The target is a bacterial BLUF domain-containing protein: MRTIYQSTDDLGHTLRALKMTKEGHNDPVYMGLVIQDREVLFRTRENSSRDFVLQKIKEFVAGNATSLVSQPA

The starting binder is an antibody Fv: VH: EVQLVESGAEVKKPGSSVKVSCKASGGTSDDLAITWVRQAPGQGLEWVGGFVSVLDIVNYAQKFQGRVTITADESTSTAYMELTSLTSEDTAVYYCARFKNLLYIALDPWGQGTLVTVSS VL: DIQLTQSPSSLSASVGDRVTITCQASQDIYYTLNWYQQKPGKAPNLLIYDADRLQTGVPSRFRGSGSGTDFTFTISSLQPEDIATYYCQQAFGSRHTFGQGTRLEIK

The two are predicted to dock like this:
Amino acid sequence: MRTIYQSTDDLGHTLRALKMTKEGHNDPVYMGLVIQDREVLFRTRENSSRDFVLQKIKEFVAGNATSLVSQPA
Amino acid sequence: EVQLVESGAEVKKPGSSVKVSCKASGGTSDDLAITWVRQAPGQGLEWVGGFVSVLDIVNYAQKFQGRVTITADESTSTAYMELTSLTSEDTAVYYCARFKNLLYIALDPWGQGTLVTVSS
Amino acid sequence: DIQLTQSPSSLSASVGDRVTITCQASQDIYYTLNWYQQKPGKAPNLLIYDADRLQTGVPSRFRGSGSGTDFTFTISSLQPEDIATYYCQQAFGSRHTFGQGTRLEIK
């Protein structure tokens, strides 16, 4: 298991993507995490697409900021 | 196939402390991801706290904050839970369980449980 | 803290019946809801993770569904060995809670 993406925004959200190789399997899977103040706020499901998990953690941070102010359609 | 073996049952006096160990074996990674769950006699499951080594994060349930300490020795694949200031309400079976894929997904497998009895 | 409420607290059913247990979360937990079976004197055993994913080796009569705050666990045809207490568990983020449990008995 290794980190393949990590960034921290101005609000202290750390977006982290992990690449996993399951025991006995050759196909990688990915998981995205949003971390703030040593708390995990969100994780994706395991997914075969790196770009999918990255998009989901970015969407969570954007939606969470929107969710604090209003509910989009 | 990961297996978790916990330390033996303990009988404690009120006001004392207990430290339960949980040794993981059969994994292919040096990473350790262990949570602790307790169950009082005839009661449900209660999350105590957990540690995920790949993130270097430890968290505790609010109820136990200040009384519980979770540590790990990755070189021996062993996690520890220490609970202080024991009362009779802390009498329970204490399970360790592993986070699926070493991340906060679900709990599989579970240890056999450690009975901690607190009596005066 | 995120609270989970299971319904019913107990039930009796006959072999072959369809059994349904619900779990309601006090806030949106997306899909991060797991189901466990516990038999007397044994550690819990994982059945369903992330709402609807069947754990390896678990019989296909066990199913989970739902998202957000409302989750359902179903046994399609109850077997005698399914006598147990069933728990839901939220794994939203790094702090977790369990439902109060549902005791299942065979009539």
């Amino acid at each position: 298991m290794r980190t393949i993406y990590q960034s921290t925004d101005d609000l202290g959200h750390t977006l982290r993507a992990l690449k996993m190789t399951k025991e006995g399997h050759n196909d990688p899977v990915y998981m995205g995490l949003v971390i703030q103040d040593r708390e995990v706020l969100f994780r994706t499901r395991e997914n075969s697409s790196r770009d999918f998990v990255l998009q989901k953690i970015k969407e969570f941070v954007a939606g969470n900021a929107t969710s604090l102010v209003s509910q989009p359609a | 196939e990961v297996q978790l073996v916990e330390s033996g049952a303990e009988v404690k006096k009120p006001g004392s402390s207990v430290k339960v160990s949980c040794k993981a074996s059969g994994g292919t990674s040096d990473d350790l991801a262990i949570t602790w769950v307790r169950q009082a006699p005839g009661q449900g499951l209660e999350w105590v706290g957990g540690f995920v080594s790949v993130l270097d994060i430890v968290n505790y349930a609010q109820k136990f904050q200040g009384r519980v300490t979770i540590t790990a020795d990755e070189s021996t694949s062993t996690a520890y839970m220490e609970l202080t200031s024991l009362t009779s309400e802390d009498t329970a079976v204490y399970y360790c369980a592993r986070f699926k894929n070493l991340l906060y997904i679900a709990l599989d497998p579970w240890g056999q449980g450690t009975l901690v009895t607190v009596s005066s | 803290d995120i609270q989970l409420t299971q319904s019913p607290s107990s039930l009796s059913a006959s072999v072959g019946d369809r059994v349904t247990i619900t779990c309601q979360a006090s806030q949106d937990i997306y899909y991060t809801l797991n189901w466990y079976q516990q038999k007397p004197g044994k550690a819990p055993n994982l059945l369903i993770y992330d709402a609807d994913r069947l754990q390896t080796g678990v019989p296909s009569r066990f199913r989970g569904s739902g998202s957000g705050t409302d989750f359902t666990f179903t046994i399609s045809s109850l077997q005698p060995e399914d006598i147990a207490t069933y728990y839901c568990q939220q794994a939203f983020g790094s702090r977790h809670t369990f439902g109060q449990g549902t005791r299942l008995e065979i009539k």

Numbering runs sequentially along each chain, without an antibody numbering scheme. Binder residues carry VH or VL, and unprefixed residues belong to the target. Every structure and outcome here is computed, and none has been tested by experiment.

The site has a largely hydrophobic patch (M1, L18, M20, M31, L33, I35) and a stretch from R38 to E46 that mixes charged and greasy side chains. VH covers the patch and reaches both ends of the stretch, while VL lies along E39 to R45. Each round mutates the current lead, initially the starting design, and is compared with it.

## Round 1

Q: What happens with VH V54→F and I57→R, plus VL D50→S and F92→I?

A: Predicted binding is much weaker, and the lead stands. In the lead, VH V54 meets M1 and R16, VH I57 rests against I35 and R38, VL D50 forms a salt bridge with R43, and VL F92 grazes L41. The variant cannot be placed reliably, so its contacts are unknown. Removing an acid and adding a base may suit this arginine-rich site poorly.

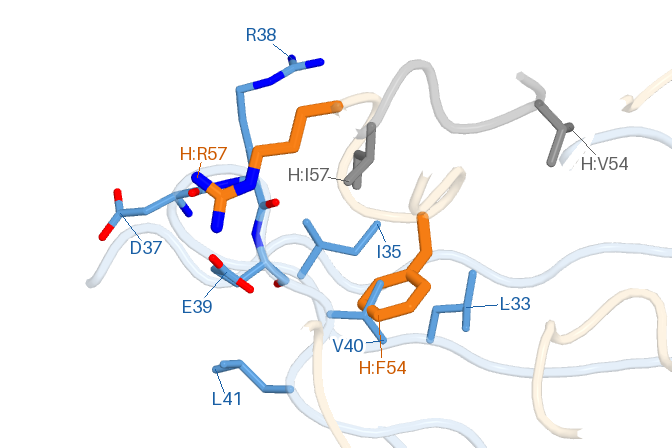
VH V54→F and I57→R overlaid on the earlier pose near L33, I35 and R38, with old side chains gray, new ones orange and target residues blue. These views use one predicted model apiece and draw its polar contacts as dashes; the description keeps to bonds found in a majority of the models.

## Round 2

Q: How do VH D56→Y, I57→E and I105→Y fare?

A: They weaken predicted binding, so none is kept. The binder settles differently. VH Y56 hydrogen-bonds to T3 instead of R38, and VH E57 exchanges packing against I35 and R38 for a salt bridge with R38. VH Y105 loses M31 and only brushes R43. The new polar contacts apparently fail to repay the lost packing.

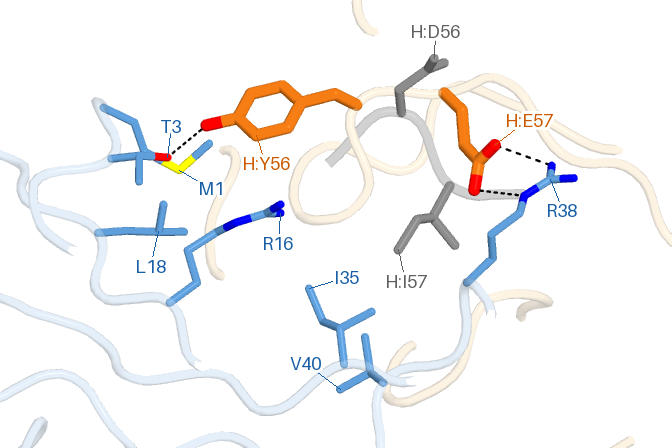
VH D56→Y and I57→E with T3, I35 and R38.

## Round 3

Q: What about VH I57→A and L102→F with VL Y31→R and D50→N?

A: Predicted binding is weaker, and the lead is unchanged. In a shifted pose, VH F102 spreads across M1, L18, M31 and L33, where leucine only skimmed M1. But VH A57 gives up its predecessor's packing, and VL R31 and N50 both lose hold of R43 and R45. Extra positive charge beside those arginines is a plausible cost.

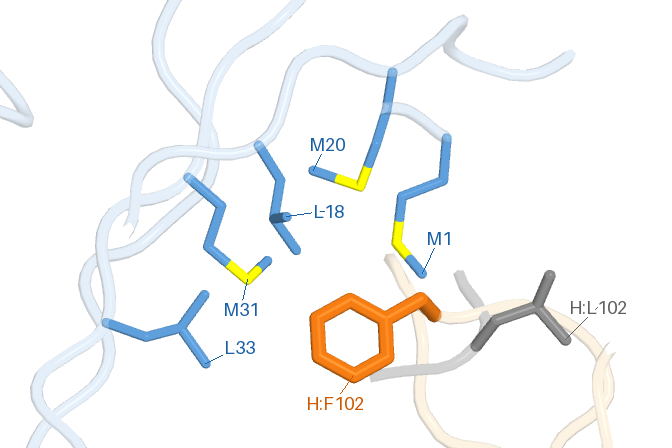
VH L102→F among M1, L18, M31 and L33.

## Round 4

Q: What comes of VH I105→V with VL Y31→F and F92→L?

A: Predicted binding is stronger, and this becomes the current lead. VH V105 lets go of M31 but stays against R43, adding a hydrogen bond through its backbone. VL F31 trades the tyrosine's hydrogen bonds for packing along R43, T44 and R45. VL L92 now lies against F42 and pairs backbone to backbone with R43. Smaller side chains may let the main chains approach, though no single mutation can take the credit.

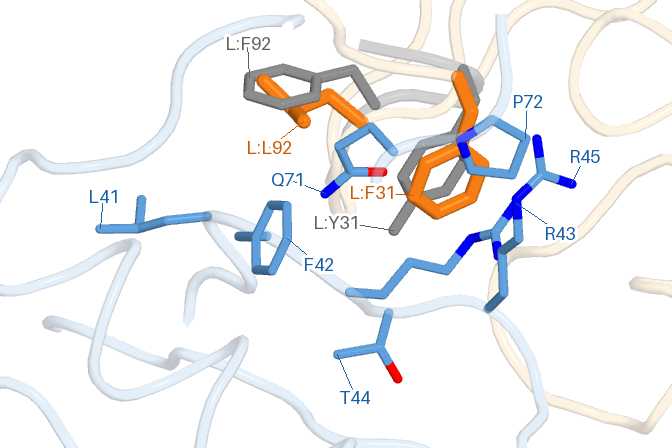
VL Y31→F and F92→L beside the stretch from L41 to R45.

## Round 5

Q: Where do VH N101→P and Y104→F with VL A91→S take the design?

A: To weaker predicted binding, so the lead stays. Proline lacks the amide that linked VH N101 to E46. VH F104 lies against M31, L33 and R43, whereas the tyrosine met V40 and hydrogen-bonded to R43 through its backbone. VL position 91 is marginal either way. VL L92 also loses its grip on F42 and R43, suggesting that changes in CDR-H3 can unsettle the neighboring loop.

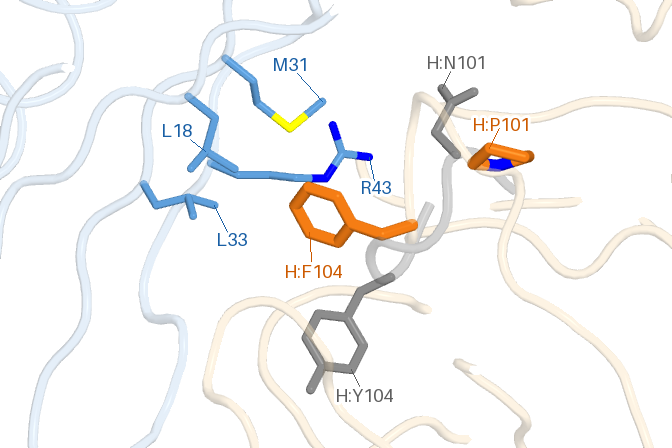
VH Y104→F and N101→P near M31, L33 and R43, with the old binder overlaid on the new pose.

## Round 6

Q: What is the effect of VH V54→Q with VL D52→V and S94→T?

A: Predicted binding is far weaker, and all are dropped. VH position 54 still meets M1, and VL position 52 remains at the fringe of R45. The clearest change is at VL 94, where serine hydrogen-bonds to the V40 backbone through both its main chain and its hydroxyl. Threonine keeps only the packing, perhaps because its extra methyl spoils the fit.

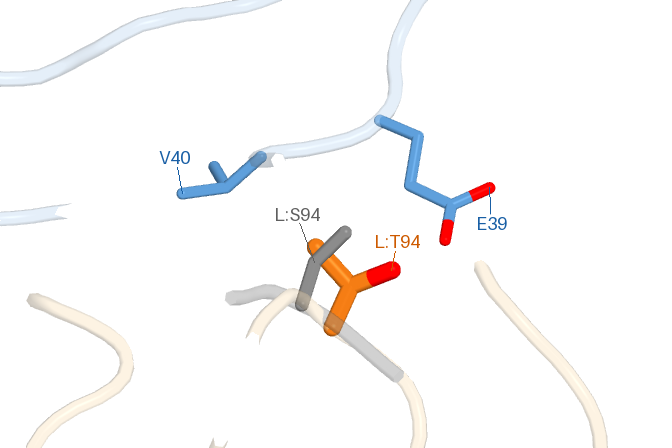
VL S94→T next to E39 and V40.

## Round 7

Q: How does the lead respond to VH L103→F with VL D28→S and S94→K?

A: With much weaker predicted binding, so it goes unchanged. VH F103 adds L33 to the leucine's contacts with M1, L18 and M31, while VL position 28 stays off the target. VL K94 leaves V40 for E39. The binder moves, and the backbone-mediated bonds from VH V105 and VL L92 to R43 disappear, which may outweigh the added hydrophobic contact.

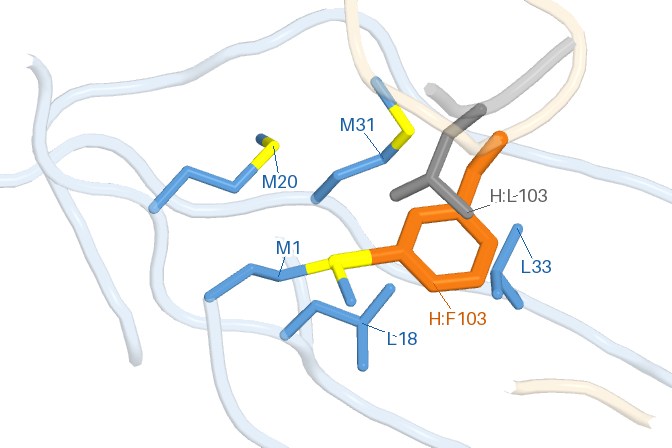
VH L103→F with M1, L18, M31 and L33.

## Round 8

Q: What does VL T32→A do alone?

A: It strengthens predicted binding and is carried forward. Neither side chain does more than brush R43, so the visible gains lie nearby: the VL A91 backbone now hydrogen-bonds to R43, and VL R53 rests against R45. Trimming the branched threonine probably gives its neighbors room to settle.

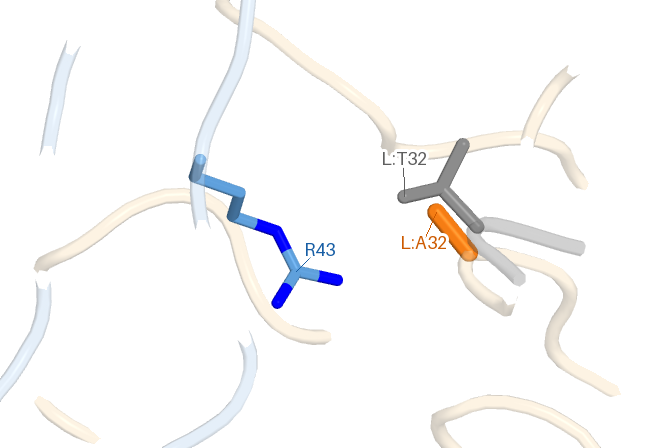
VL T32→A beside R43.

## Round 9

Q: What follows from VL Y30→I, F31→N, A51→V and R53→E?

A: Far weaker predicted binding, which leaves the lead in place. In the lead, VL Y30 lies against F42 and F60, VL F31 lines R43 to R45, VL R53 leans on R45 despite their like charges, and VL A51 makes no lasting contact. The variant has no dependable placement. Losing both aromatic rings could matter more than relieving the repulsion, but the cause stays uncertain.

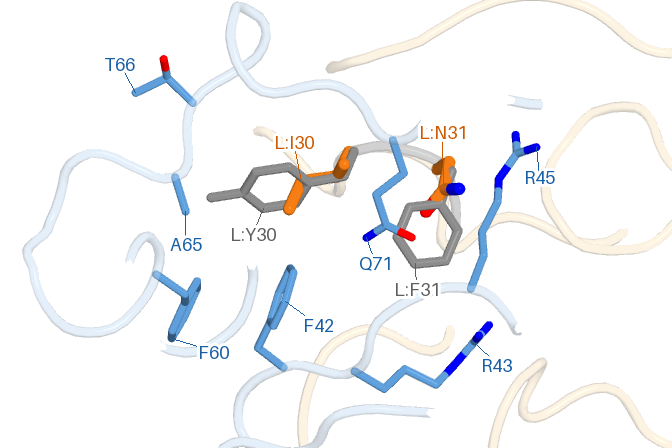
VL F31→N and Y30→I overlaid on the earlier pose near F42, R43, R45 and F60.

## Round 10

Q: And VL Y30→N by itself?

A: Predicted binding is much weaker, so the tyrosine stays. Its ring sits against F42 and F60, whereas the short, polar asparagine hardly reaches F42 and R43. New VH contacts with R16 and M20 do not compensate. This lone mutation suggests that the target's phenylalanines need a broad surface to cover them.

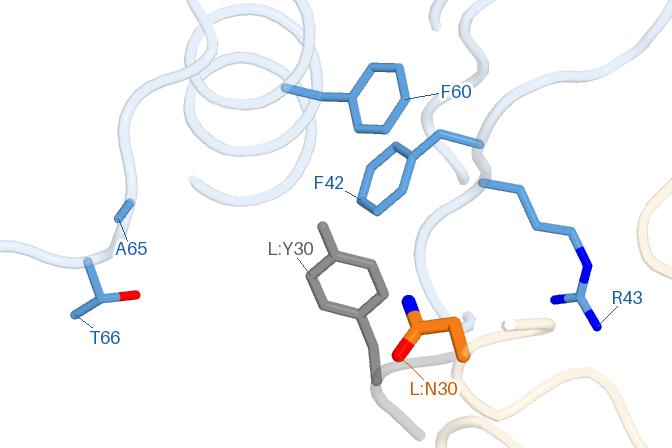
VL Y30→N with F42, R43 and F60.

## Round 11

Q: How do VH V54→I and L55→R work with VL R95→K?

A: They make predicted binding far weaker and are discarded. As the binder repositions, VH I54 moves from M1 to R16, L33 and V40, and VH R55 leaves L33 for I35 and R38. VL K95 retains a positive charge but loses the salt bridge and packing with E39, possibly for want of arginine's reach. The bond between VH N101 and E46 also breaks.

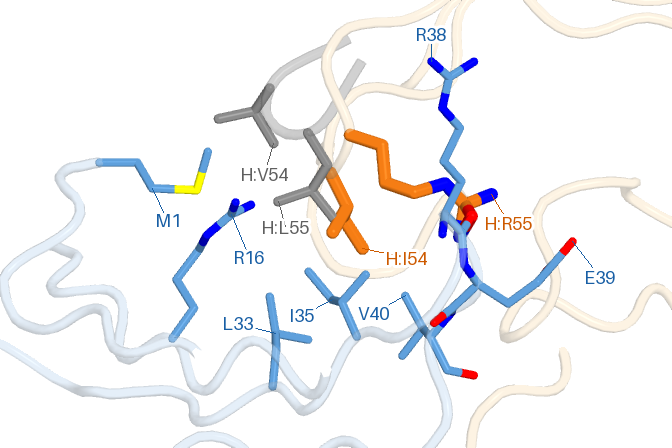
VH L55→R and V54→I near M1, R16, L33, I35 and R38.

## Round 12

Q: What results from VH V54→F with VL F31→V, A51→T and A91→S?

A: Stronger predicted binding makes this the current lead. VH F54 extends from M1 to L18, covering more of the hydrophobic patch. VL S91 keeps the backbone bond to R43 and adds one from its hydroxyl. VL V31 retains only R45, and VL T51 stays off the target, like the alanine before it. VH V54→F and VL A91→S both appeared in earlier variants that lost, so their value may depend on their company.

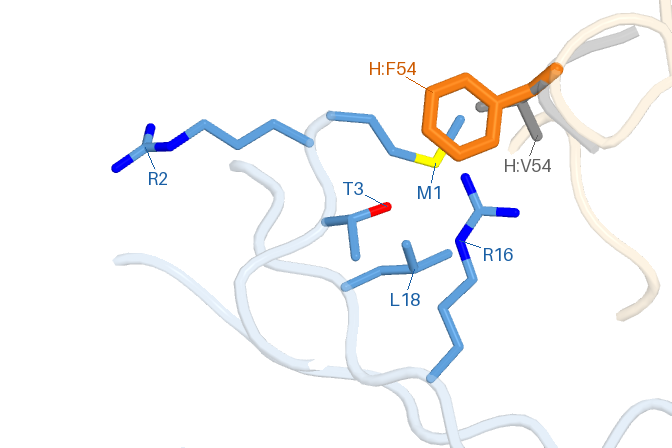
VH V54→F with M1, R16 and L18.

## Round 13

Q: What do VL R53→L, S91→T and L92→G bring?

A: Predicted binding comes out weaker, and the lead holds. VL T91 preserves the hydrogen bonds to R43. VL G92 keeps its backbone pairing but has no side chain to set against F42. VL L53 removes the like-charge pairing with R45, along with most of that contact and a hydrogen bond to the E46 backbone. Those lost contacts are the likely cost.

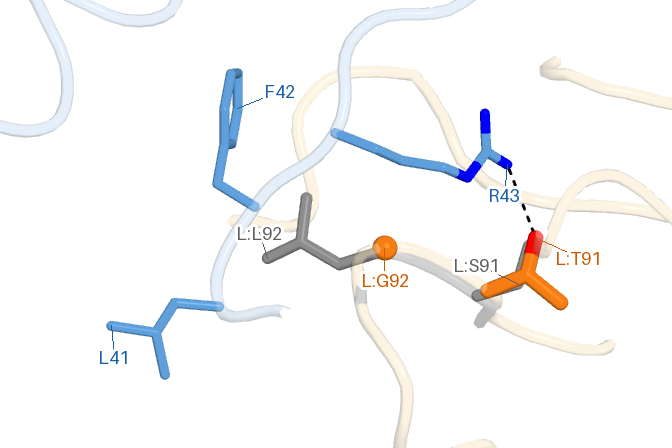
VL L92→G and S91→T beside L41, F42 and R43.

## Round 14

Q: What happens after VH F54→Y and L55→P with VL Y30→F?

A: Predicted binding is much weaker, so none is adopted. The binder sits differently: VH Y54 leaves M1 and L18 for R16, and VH P55 loses L33. VL F30 keeps F42 but meets F60 in place of K56 and Q71. The retreat of CDR-H2 from the hydrophobic patch may explain the drop, so the missing hydroxyl at VL 30 cannot be judged separately.

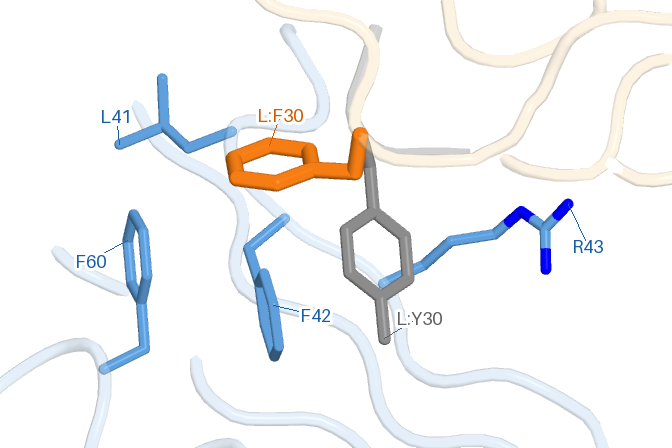
VL Y30→F near F42 and F60, with the old binder overlaid on the new pose.

## Round 15

Q: What does VL S94→K do on its own?

A: It leaves predicted binding far weaker, and serine is retained. Lysine lies against E39 without forming a salt bridge and gives up the serine's bonds to V40. VL G93 picks up a backbone bond to V40, but VL S91 loses R43 and VL D50 loses its backbone bond to R45. As with threonine, a larger side chain seems to disrupt a close fit.

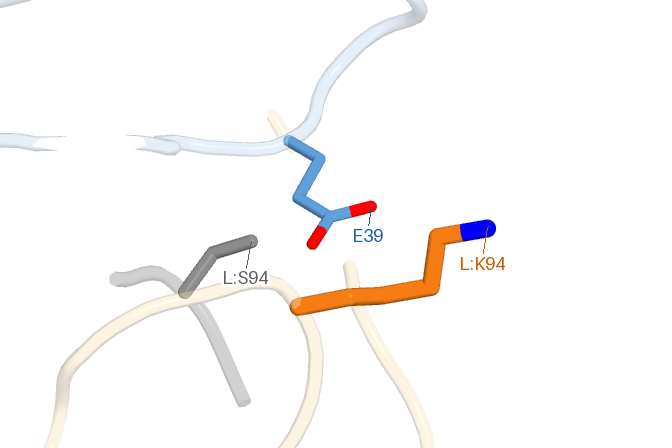
VL S94→K beside E39, with the old binder overlaid on the new pose.

## The final design

The best design comes from round 12: VH: EVQLVESGAEVKKPGSSVKVSCKASGGTSDDLAITWVRQAPGQGLEWVGGFVSFLDIVNYAQKFQGRVTITADESTSTAYMELTSLTSEDTAVYYCARFKNLLYVALDPWGQGTLVTVSS VL: DIQLTQSPSSLSASVGDRVTITCQASQDIYVALNWYQQKPGKAPNLLIYDTDRLQTGVPSRFRGSGSGTDFTFTISSLQPEDIATYYCQQSLGSRHTFGQGTRLEIK

It carries VH V54→F and I105→V, plus VL Y31→V, T32→A, A51→T, A91→S and F92→L. Its predicted binding is much stronger than the starting design's, and its interface is modelled with confidence.

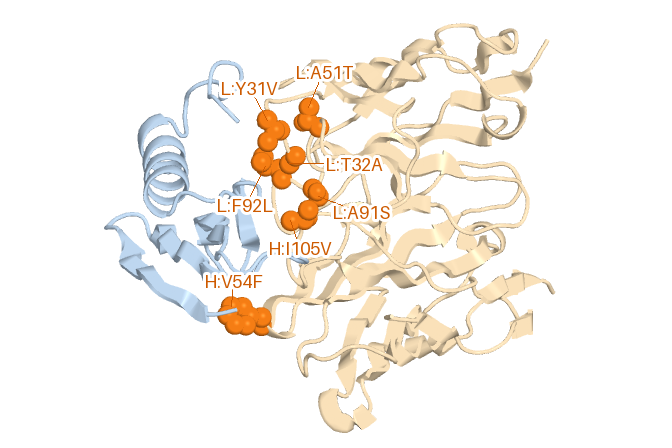
The whole final complex, with the target pale blue, the binder pale orange and side chains that differ from the start as orange spheres.

## What this target wants

The predictions favor a close, hydrogen-bonded fit along V40 to R43. That means serine at VL 94 against the V40 backbone, a small alanine at VL 32, and VL S91 and L92 holding R43. They also favor covering F42 with VL L92 and a tyrosine at VL 30. The clearest evidence is at VL 30, 32 and 94, where single mutations were tested.

On the hydrophobic patch, the best model places nonpolar VH F54, L55 and L103, with VH Y104 against V40. Charged target residues meet complementary partners: VH D56 for R38, VL R95 for E39, VL D50 for R43 and VL D52 for R45. VH N101 hydrogen-bonds to E46.

The predictions argue against enlarging VL 94 or putting a small polar residue at VL 30. More tentatively, they discourage removing the acid at VL 50, placing prolines at VH 55 or 101, and adding aromatic bulk to CDR-H3 when contacts with R43 are lost along the way.